Substitutions in an antibody Fv against a ParE-like toxin protein

The target is a ParE-like toxin domain-containing protein from Enterobacterales: MKMTELVPGVLTSPGVPPASQRKAVEQVNRFRRGERNYHELKERGFGYFKIDVGPDWRLLSRNKGLTWALLSHERYNNMRLK

The starting Fv, with each chain numbered sequentially: VH: QVQLQESGPGLVKPSETLSLTCTVSGFLRGGDFLHWVRQAPGKGLEWLGVIRTDGDAIYNTPFTSRLTISVDTSKNQFSLKLSSVTAADTAVYYCARTYYPVIAHWGQGTLVTVSS VL: EIVLTQSPDFQSVTPKEKVTITCRASQSIDQSLHWYQQKPDQSPKLLIKHASISVSGIPSRFSGSGSGTDFTLTINSLEAEDAATYYCQQNYNILQTFGQGTKLEIK

Folding the sequences together gives this model.
């Protein structure tokens, strides 16, 4: 699956509705301003962060918020284990 | 126009602590990522570690026992302390800042020589 | 630790040639591979992000490709000013690494 850059440092899955894309960007902007608006996935050990974007979409970072992937809830559940 | 500038002693004796400061022009946001990278003469780039401006620091594995990175947002500065240095620590030291998603804003670099 | 291995270490090139540099990762890193240029006595400069995404202000002759473990930087028509050392870098996880570098010299 090819991810494309929605804004600098945020890759998106295809087919994400524009409203969800805007919400995701706002969440990342909050993070970049210093907010702790994420959940840390401690089972993975190093730097896996999640931000919910409504019920259907998730932002996943594997590197403590340096980069984010905007994923469907189903794909997020698969990718957070890798 | 974000600029970063390294400062500190250019010569450090073996077994002592190498200490550098990076001054960042402009505002440091609470969620910025600030890096130290070094380059031994004639060699490649070596990533040392990163600190998020809220104080969460991560170090490259070989340096976890010797390296401390800290940030002082009131002064727009972050620092590096590397203890118990040897000649192998002689390098140009760069401070750098993430411009998402990658390390994009680099200081000019400062040469630190470890010599008796 | 994710090790990045570049090839070749060194290449002597003629202007207007097409130049290809490879970077191989020790594990899959998806598209989390970035390319830098470093000229003598200068700080590194970002060329390509996310394996293939162009960076503003970088000449269009630079392009990147690849995903997973195998990545390529291409300079389509080399200019004399492109003599430099090139590094790949990954940020797939928080412990970042650079490749060992590829030095390009002009014949």
């Amino acid at each position: 699956m090819k991810m494309t850059e929605l804004v600098p440092g945020v890759l998106t899955s295809p087919g994400v509705p524009p409203a969800s894309q805007r919400k995701a960007v706002e969440q990342v902007n909050r993070f970049r301003r210093g907010e702790r608006n994420y959940h840390e996935l401690k089972e993975r050990g190093f730097g896996y962060f999640k931000i919910d974007v409504g019920p259907d979409w998730r932002l996943l970072s594997r590197n403590k918020g340096l980069t984010w992937a905007l994923l469907s809830h189903e794909r997020y559940n698969n990718m957070r284990l890798k | 126009q974000v600029q970063l500038q390294e400062s500190g002693p250019g010569l450090v004796k073996p077994s002592e602590t190498l200490s550098l400061t990076c001054t960042v022009s402009g505002f440091l946001r609470g969620g910025d990522f600030l890096h130290w990278v070094r380059q031994a003469p004639g060699k490649g780039l070596e990533w040392l570690g990163v600190i998020r401006t809220d104080g969460d620091a991560i170090y490259n594995t070989p340096f976890t026992s010797r390296l401390t990175i800290s940030v002082d947002t009131s002064k727009n500065q972050f620092s590096l302390k590397l203890s118990s240095v040897t000649a192998a620590d002689t390098a140009v030291y760069y401070c750098a800042r993430t411009y998402y998603p990658v390390i994009a804003h680099w200081g000019q670099g400062t040469l630190v020589t470890v010599s008796s | 630790e994710i090790v990045l291995t570049q090839s070749p270490d060194f290449q002597s090139v003629t202007p207007k040639e097409k130049v290809t540099i490879t970077c191989r990762a020790s594990q899959s890193i998806d598209q989390s591979l970035h390319w830098y240029q470093q000229k003598p006595d200068q700080s590194p400069k970002l060329l390509i992000k996310h394996a293939s995404i162009s960076v503003s202000g970088i000449p269009s002759r630079f392009s990147g490709s690849g995903s997973g473990t195998d990545f390529t930087l291409t300079i389509n028509s080399l200019e004399a000013e492109d003599a430099a050392t090139y590094y790949c870098q990954q940020n797939y996880n928080i412990l970042q690494t650079f490749g060992q570098g590829t030095k390009l010299e002009i014949k």

Every structure described here, and every gain, loss or tie, is a computational estimate rather than a measurement.

The first step changes I to F at both VH position 58 and VL position 94. VH I58 touches target K64, and VL I94 touches target N63, K64 and L66. Is predicted affinity enhanced over the start? No, it is comparable, and the start is retained. VH F58 finds no steady partner, while VL F94 trades target L66 for F46, so the rings seem to offer no net benefit.

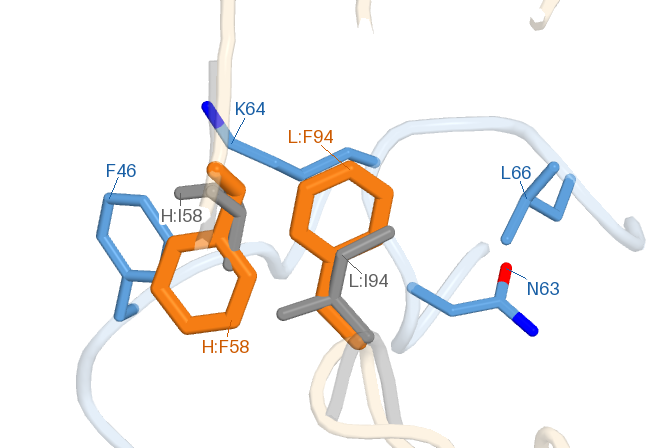
I to F at VL position 94 and VH position 58, with old side chains gray, new ones orange, and target F46, N63, K64 and L66 blue. Here and below, any dashes link polar atoms that lie close in one sampled model; the text counts only contacts that most of the models share.

Next come G to R at VH position 30, which grazes target R33 and G34, and D to E at VL position 30, which has no steady contact. Is this variant predicted to bind better? Yes, and both substitutions carry forward. VH R30 only skims the target, but VL E30 forms a salt bridge with target R62. Glutamate's longer reach may help, though neither substitution is tested alone.

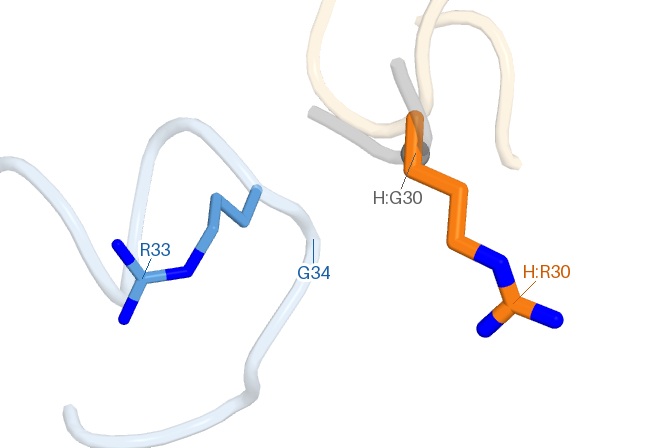
G to R at VH position 30, with target R33 and G34.

VL E30 pairs with target R62, and VL I94 now touches target F46, N63, K64 and L66. Does changing E to D at VL position 30 and I to L at VL position 94 help or hurt predicted binding? It hurts, and both are dropped. Aspartate also makes the salt bridge, and leucine trades target L66 for G47. These contacts do not clearly explain the decline.

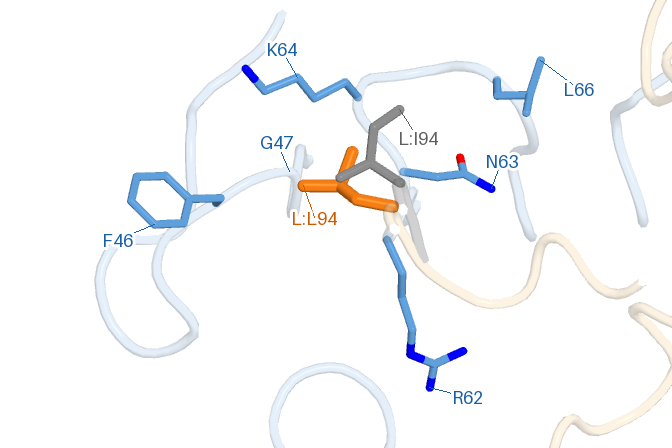
I to L at VL position 94, with target F46, G47, N63, K64 and L66.

Take G to I at VH position 31 and R to P at VH position 52. The glycine brushes target R32 and G34, while the arginine rests on target F31 and hydrogen-bonds to its backbone. Does predicted affinity improve? No, it holds steady, and the pair is set aside. VH I31 lies against target F31, R32 and G34, with a backbone hydrogen bond to R32, but VH P52 loses target F31. Gain and loss may cancel.

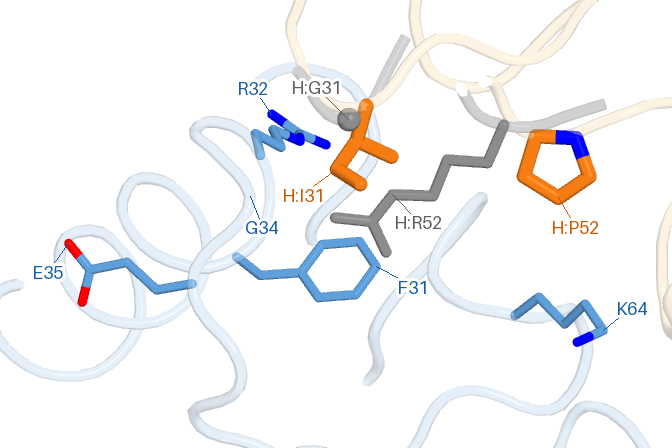
G to I at VH position 31 and R to P at VH position 52, with target F31, R32, G34 and K64.

Now R to Y at VH position 52 accompanies I to V at VL position 94. The arginine touches target F31, and the isoleucine target F46, N63, K64 and L66. Is the modelled partner weaker or stronger? Apparently neither, so nothing is kept. Tyrosine settles against target K64, possibly compensating for the smaller valine, which retains only target F46 and N63.

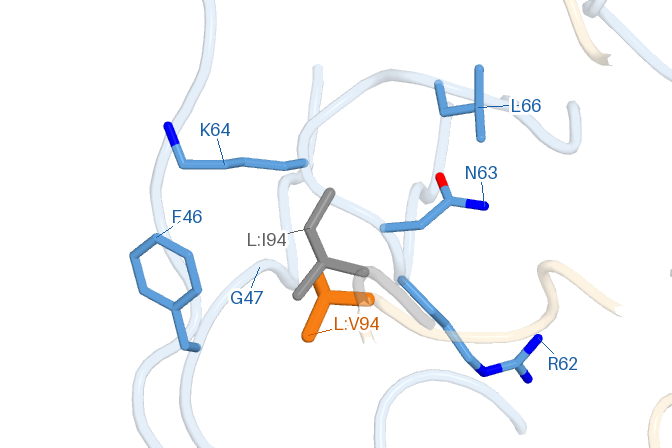
I to V at VL position 94, with target F46, N63, K64 and L66.

VH F33 sits against target F31, G65 and L66, and VL N91 makes a backbone hydrogen bond to target N63. Does F to K at VH position 33, with N to M at VL position 91, raise, lower or preserve predicted binding? It lowers it sharply, and both are discarded. Methionine keeps the bond and adds target L66, but lysine retains only L66, which VH T98 and VL I94 lose. A charge replacing a ring in this nonpolar patch is a plausible cause.

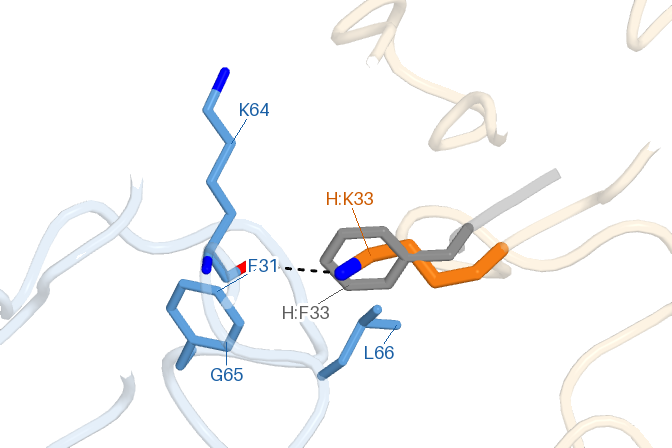
F to K at VH position 33, with target F31, G65 and L66.

This step makes G to I at VH position 31 alone, where glycine skims target R32 and G34. Is computed affinity enhanced? Yes, and this becomes the best design so far. Isoleucine meets target F31 and R32 and forms a backbone hydrogen bond with R32, probably filling space that glycine leaves open. VH R52 shifts from target F31 to the backbone of target K64. The result suggests that proline at VH position 52 masks this benefit in the earlier pair.

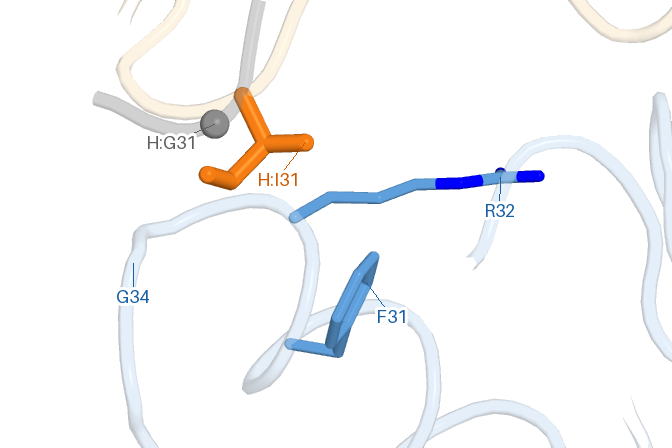
G to I at VH position 31, with target F31, R32 and G34.

VL I53 grazes target E5, and VL I94 touches target N63 and K64. Is a variant with I to S at VL position 53 and I to W at VL position 94 predicted to bind better? No, comparably, and it is not kept. Tryptophan adds target F46 and a backbone hydrogen bond with target R62. Serine has no steady contact and VH I58 loses target K64, perhaps offsetting those additions.

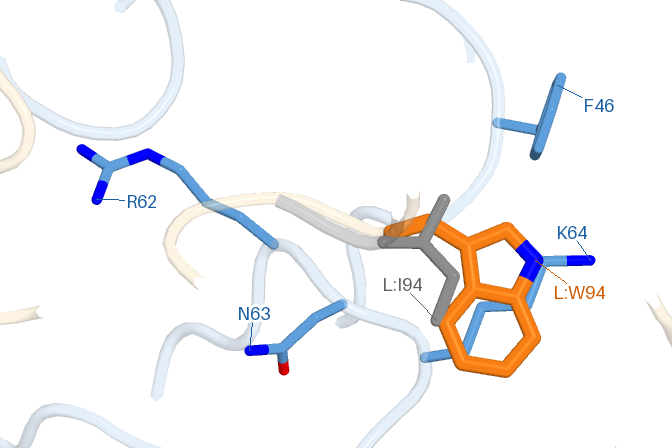
I to W at VL position 94, with target F46, R62, N63 and K64.

Consider T to S at VH position 98 and Y to H at VL position 92. The threonine touches target L66, and the tyrosine lies against target R62 and hydrogen-bonds to it. Do they help or hurt expected binding? They hurt, and are dropped. Serine scarcely reaches target L66, and histidine stays against target R62 without the hydrogen bond. Either smaller side chain could be responsible.

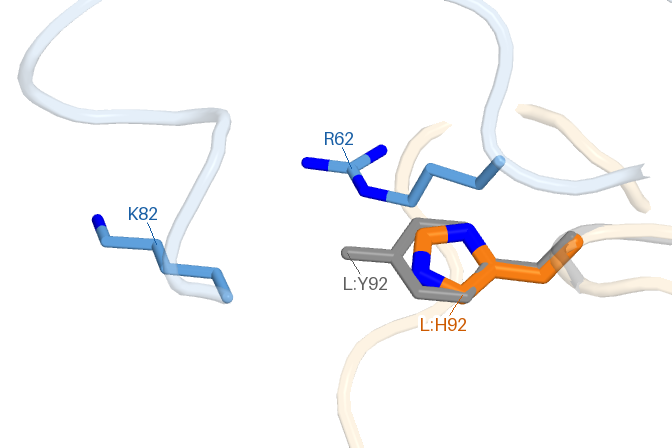
Y to H at VL position 92, with target R62 and K82.

VH I31 contacts target F31 and R32, and VH Y100 spans target P8, R32 and L66. Does I to Q at VH position 31, with Y to E at VH position 100, improve predicted affinity? No, it drops steeply, and neither is kept. Glutamine holds its neighbours but loses the backbone hydrogen bond to target R32, while glutamate touches only target P8. Polar side chains probably cover this surface poorly, though their separate effects are unknown.

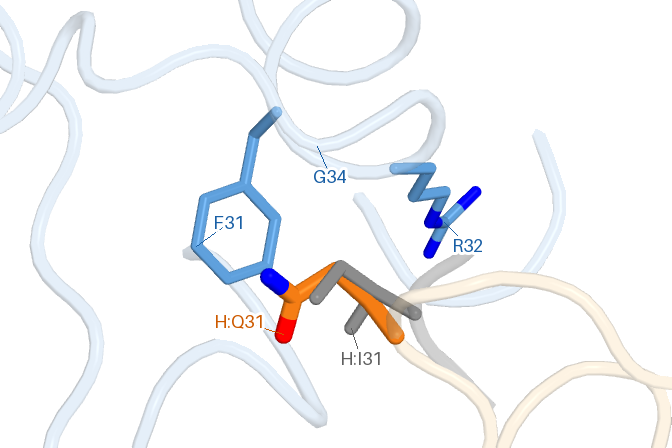
I to Q at VH position 31, with target F31, R32 and G34.

Next are T to N at VH position 98, which touches target L66, and P to G at VH position 101, which touches target G9 and T67. Is the modelled partner weaker or stronger? Stronger, it appears, and both carry forward. Asparagine keeps target L66, glycine makes little contact, and VH Y100 gains a backbone hydrogen bond with target G9. A more flexible loop may permit that bond, outweighing the contacts lost between VH Y100 and target L66 and between VL H50 and target E5.

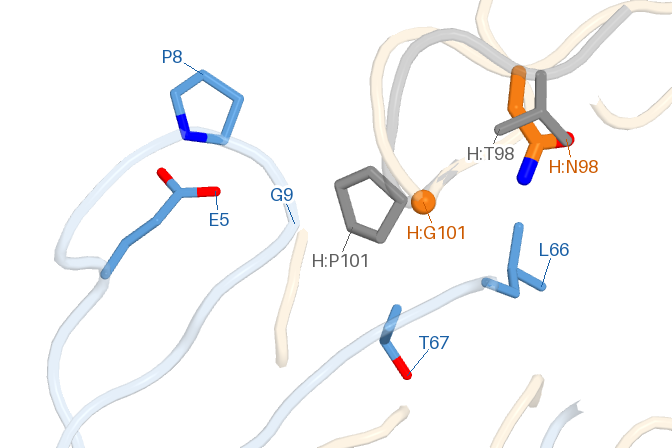
P to G at VH position 101 and T to N at VH position 98, with target P8, G9, L66 and T67.

VH R30 now lies along target R33 and G34. Does R to A at VH position 30 raise, lower or preserve predicted binding? It preserves it, and arginine stays. Alanine still touches target R33, suggesting that the long charged side chain contributes little.

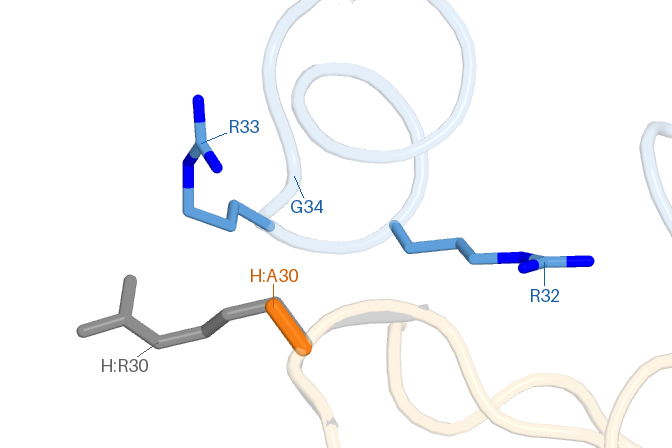
R to A at VH position 30, with target R32, R33 and G34.

VH D56 forms a salt bridge with target K64, while VL Y92 rests on target R62 and hydrogen-bonds to it and to the backbone of target K82. Does D to S at VH position 56, with Y to G at VL position 92, enhance computed affinity? No, it is greatly diminished, and both are rejected. Serine hardly reaches target K64, and glycine hardly reaches target R62. Losing hold of these basic residues likely explains the fall.

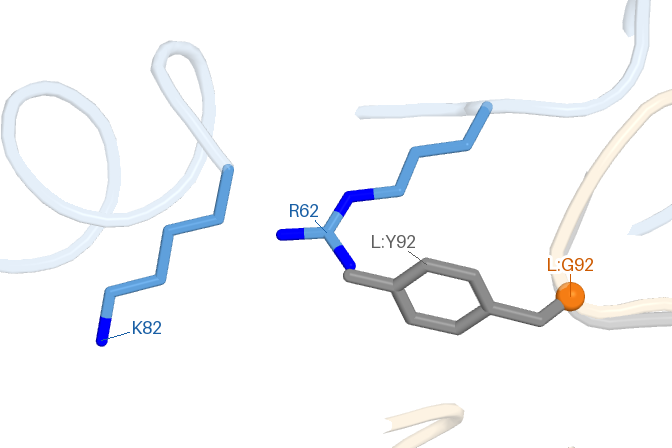
Y to G at VL position 92, with target R62 and K82.

Take I to D at VH position 58, which touches target K64, and Q to L at VL position 96, which brushes target L66. Is this predicted to be the better binder? No, it is comparable, and the best design so far stands. Leucine remains peripheral, and aspartate adds a salt bridge to target K64. That may bring little because VH D56 already pairs with this lysine.

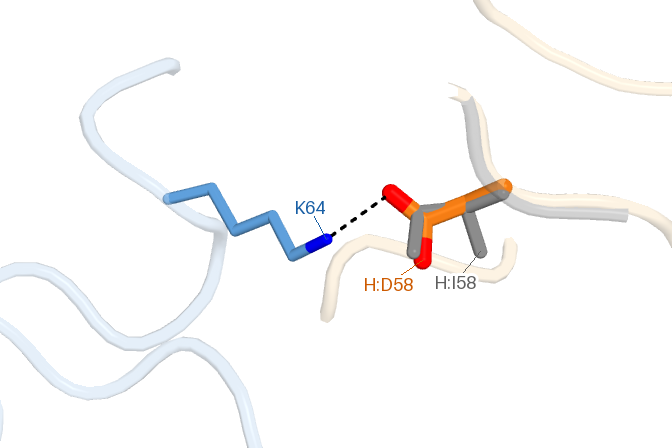
I to D at VH position 58, with target K64.

Does R to W at VH position 30, where arginine contacts target R33 and G34, help or hurt predicted binding? Neither, so arginine remains. Tryptophan touches only target R33, as alanine does, so size seems to matter little here.

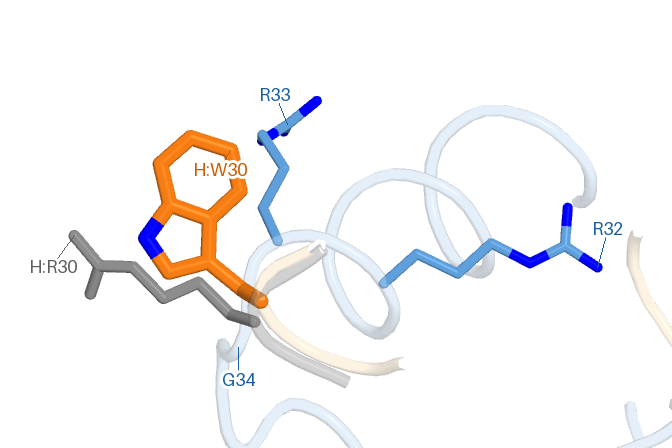
R to W at VH position 30, with target R32, R33 and G34.

VH R29 grazes target R32, and VH R30 meets target R33 and G34. Does R to L at VH position 29, with R to A at VH position 30, improve predicted affinity? No, it is steady, and neither is adopted. Leucine settles against target R32, while alanine makes a backbone hydrogen bond with that residue and keeps target R33. The added contacts do not explain the tie.

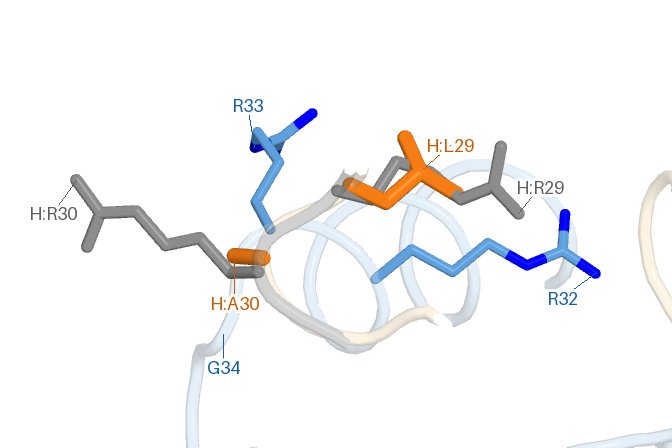
R to A at VH position 30 and R to L at VH position 29, with target R32, R33 and G34.

The best design overall carries VH R30, I31, N98 and G101 with VL E30. Its interface is confidently modelled, and it is predicted to bind far better than the start: VH: QVQLQESGPGLVKPSETLSLTCTVSGFLRRIDFLHWVRQAPGKGLEWLGVIRTDGDAIYNTPFTSRLTISVDTSKNQFSLKLSSVTAADTAVYYCARNYYGVIAHWGQGTLVTVSS VL: EIVLTQSPDFQSVTPKEKVTITCRASQSIEQSLHWYQQKPDQSPKLLIKHASISVSGIPSRFSGSGSGTDFTLTINSLEAEDAATYYCQQNYNILQTFGQGTKLEIK

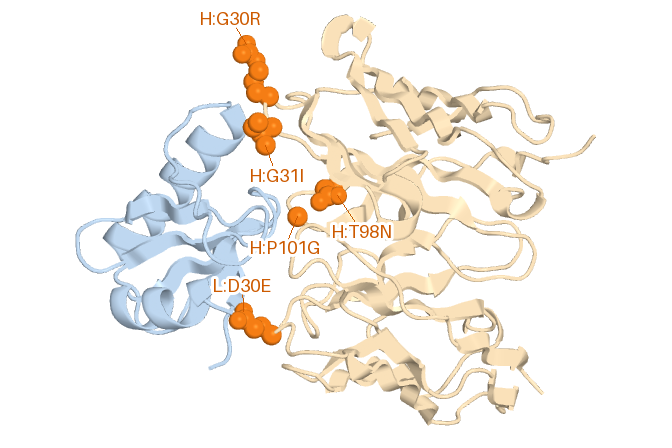
The final complex, with the target pale blue, the binder pale orange and side chains that differ from the start as orange spheres.

The predictions favor nonpolar coverage of target F31, R32, P8 and L66, through isoleucine at VH position 31 and aromatic rings at VH positions 33 and 100. They also favor asparagine and glycine together at VH positions 98 and 101. Target R62 appears best served by tyrosine at VL position 92 and glutamate at VL position 30, and target K64 by aspartate at VH position 56. Of these preferences, only VH I31 is tested alone, and the rest are inferred from paired substitutions.

VH position 30 tolerates small and large side chains, while extra bulk at VH position 58 or VL position 94 shows no predicted benefit in the pairs tried. The predictions discourage charges in place of VH F33 or Y100, proline at VH position 52, and smaller side chains that give up the polar bonds to target R62 and K64.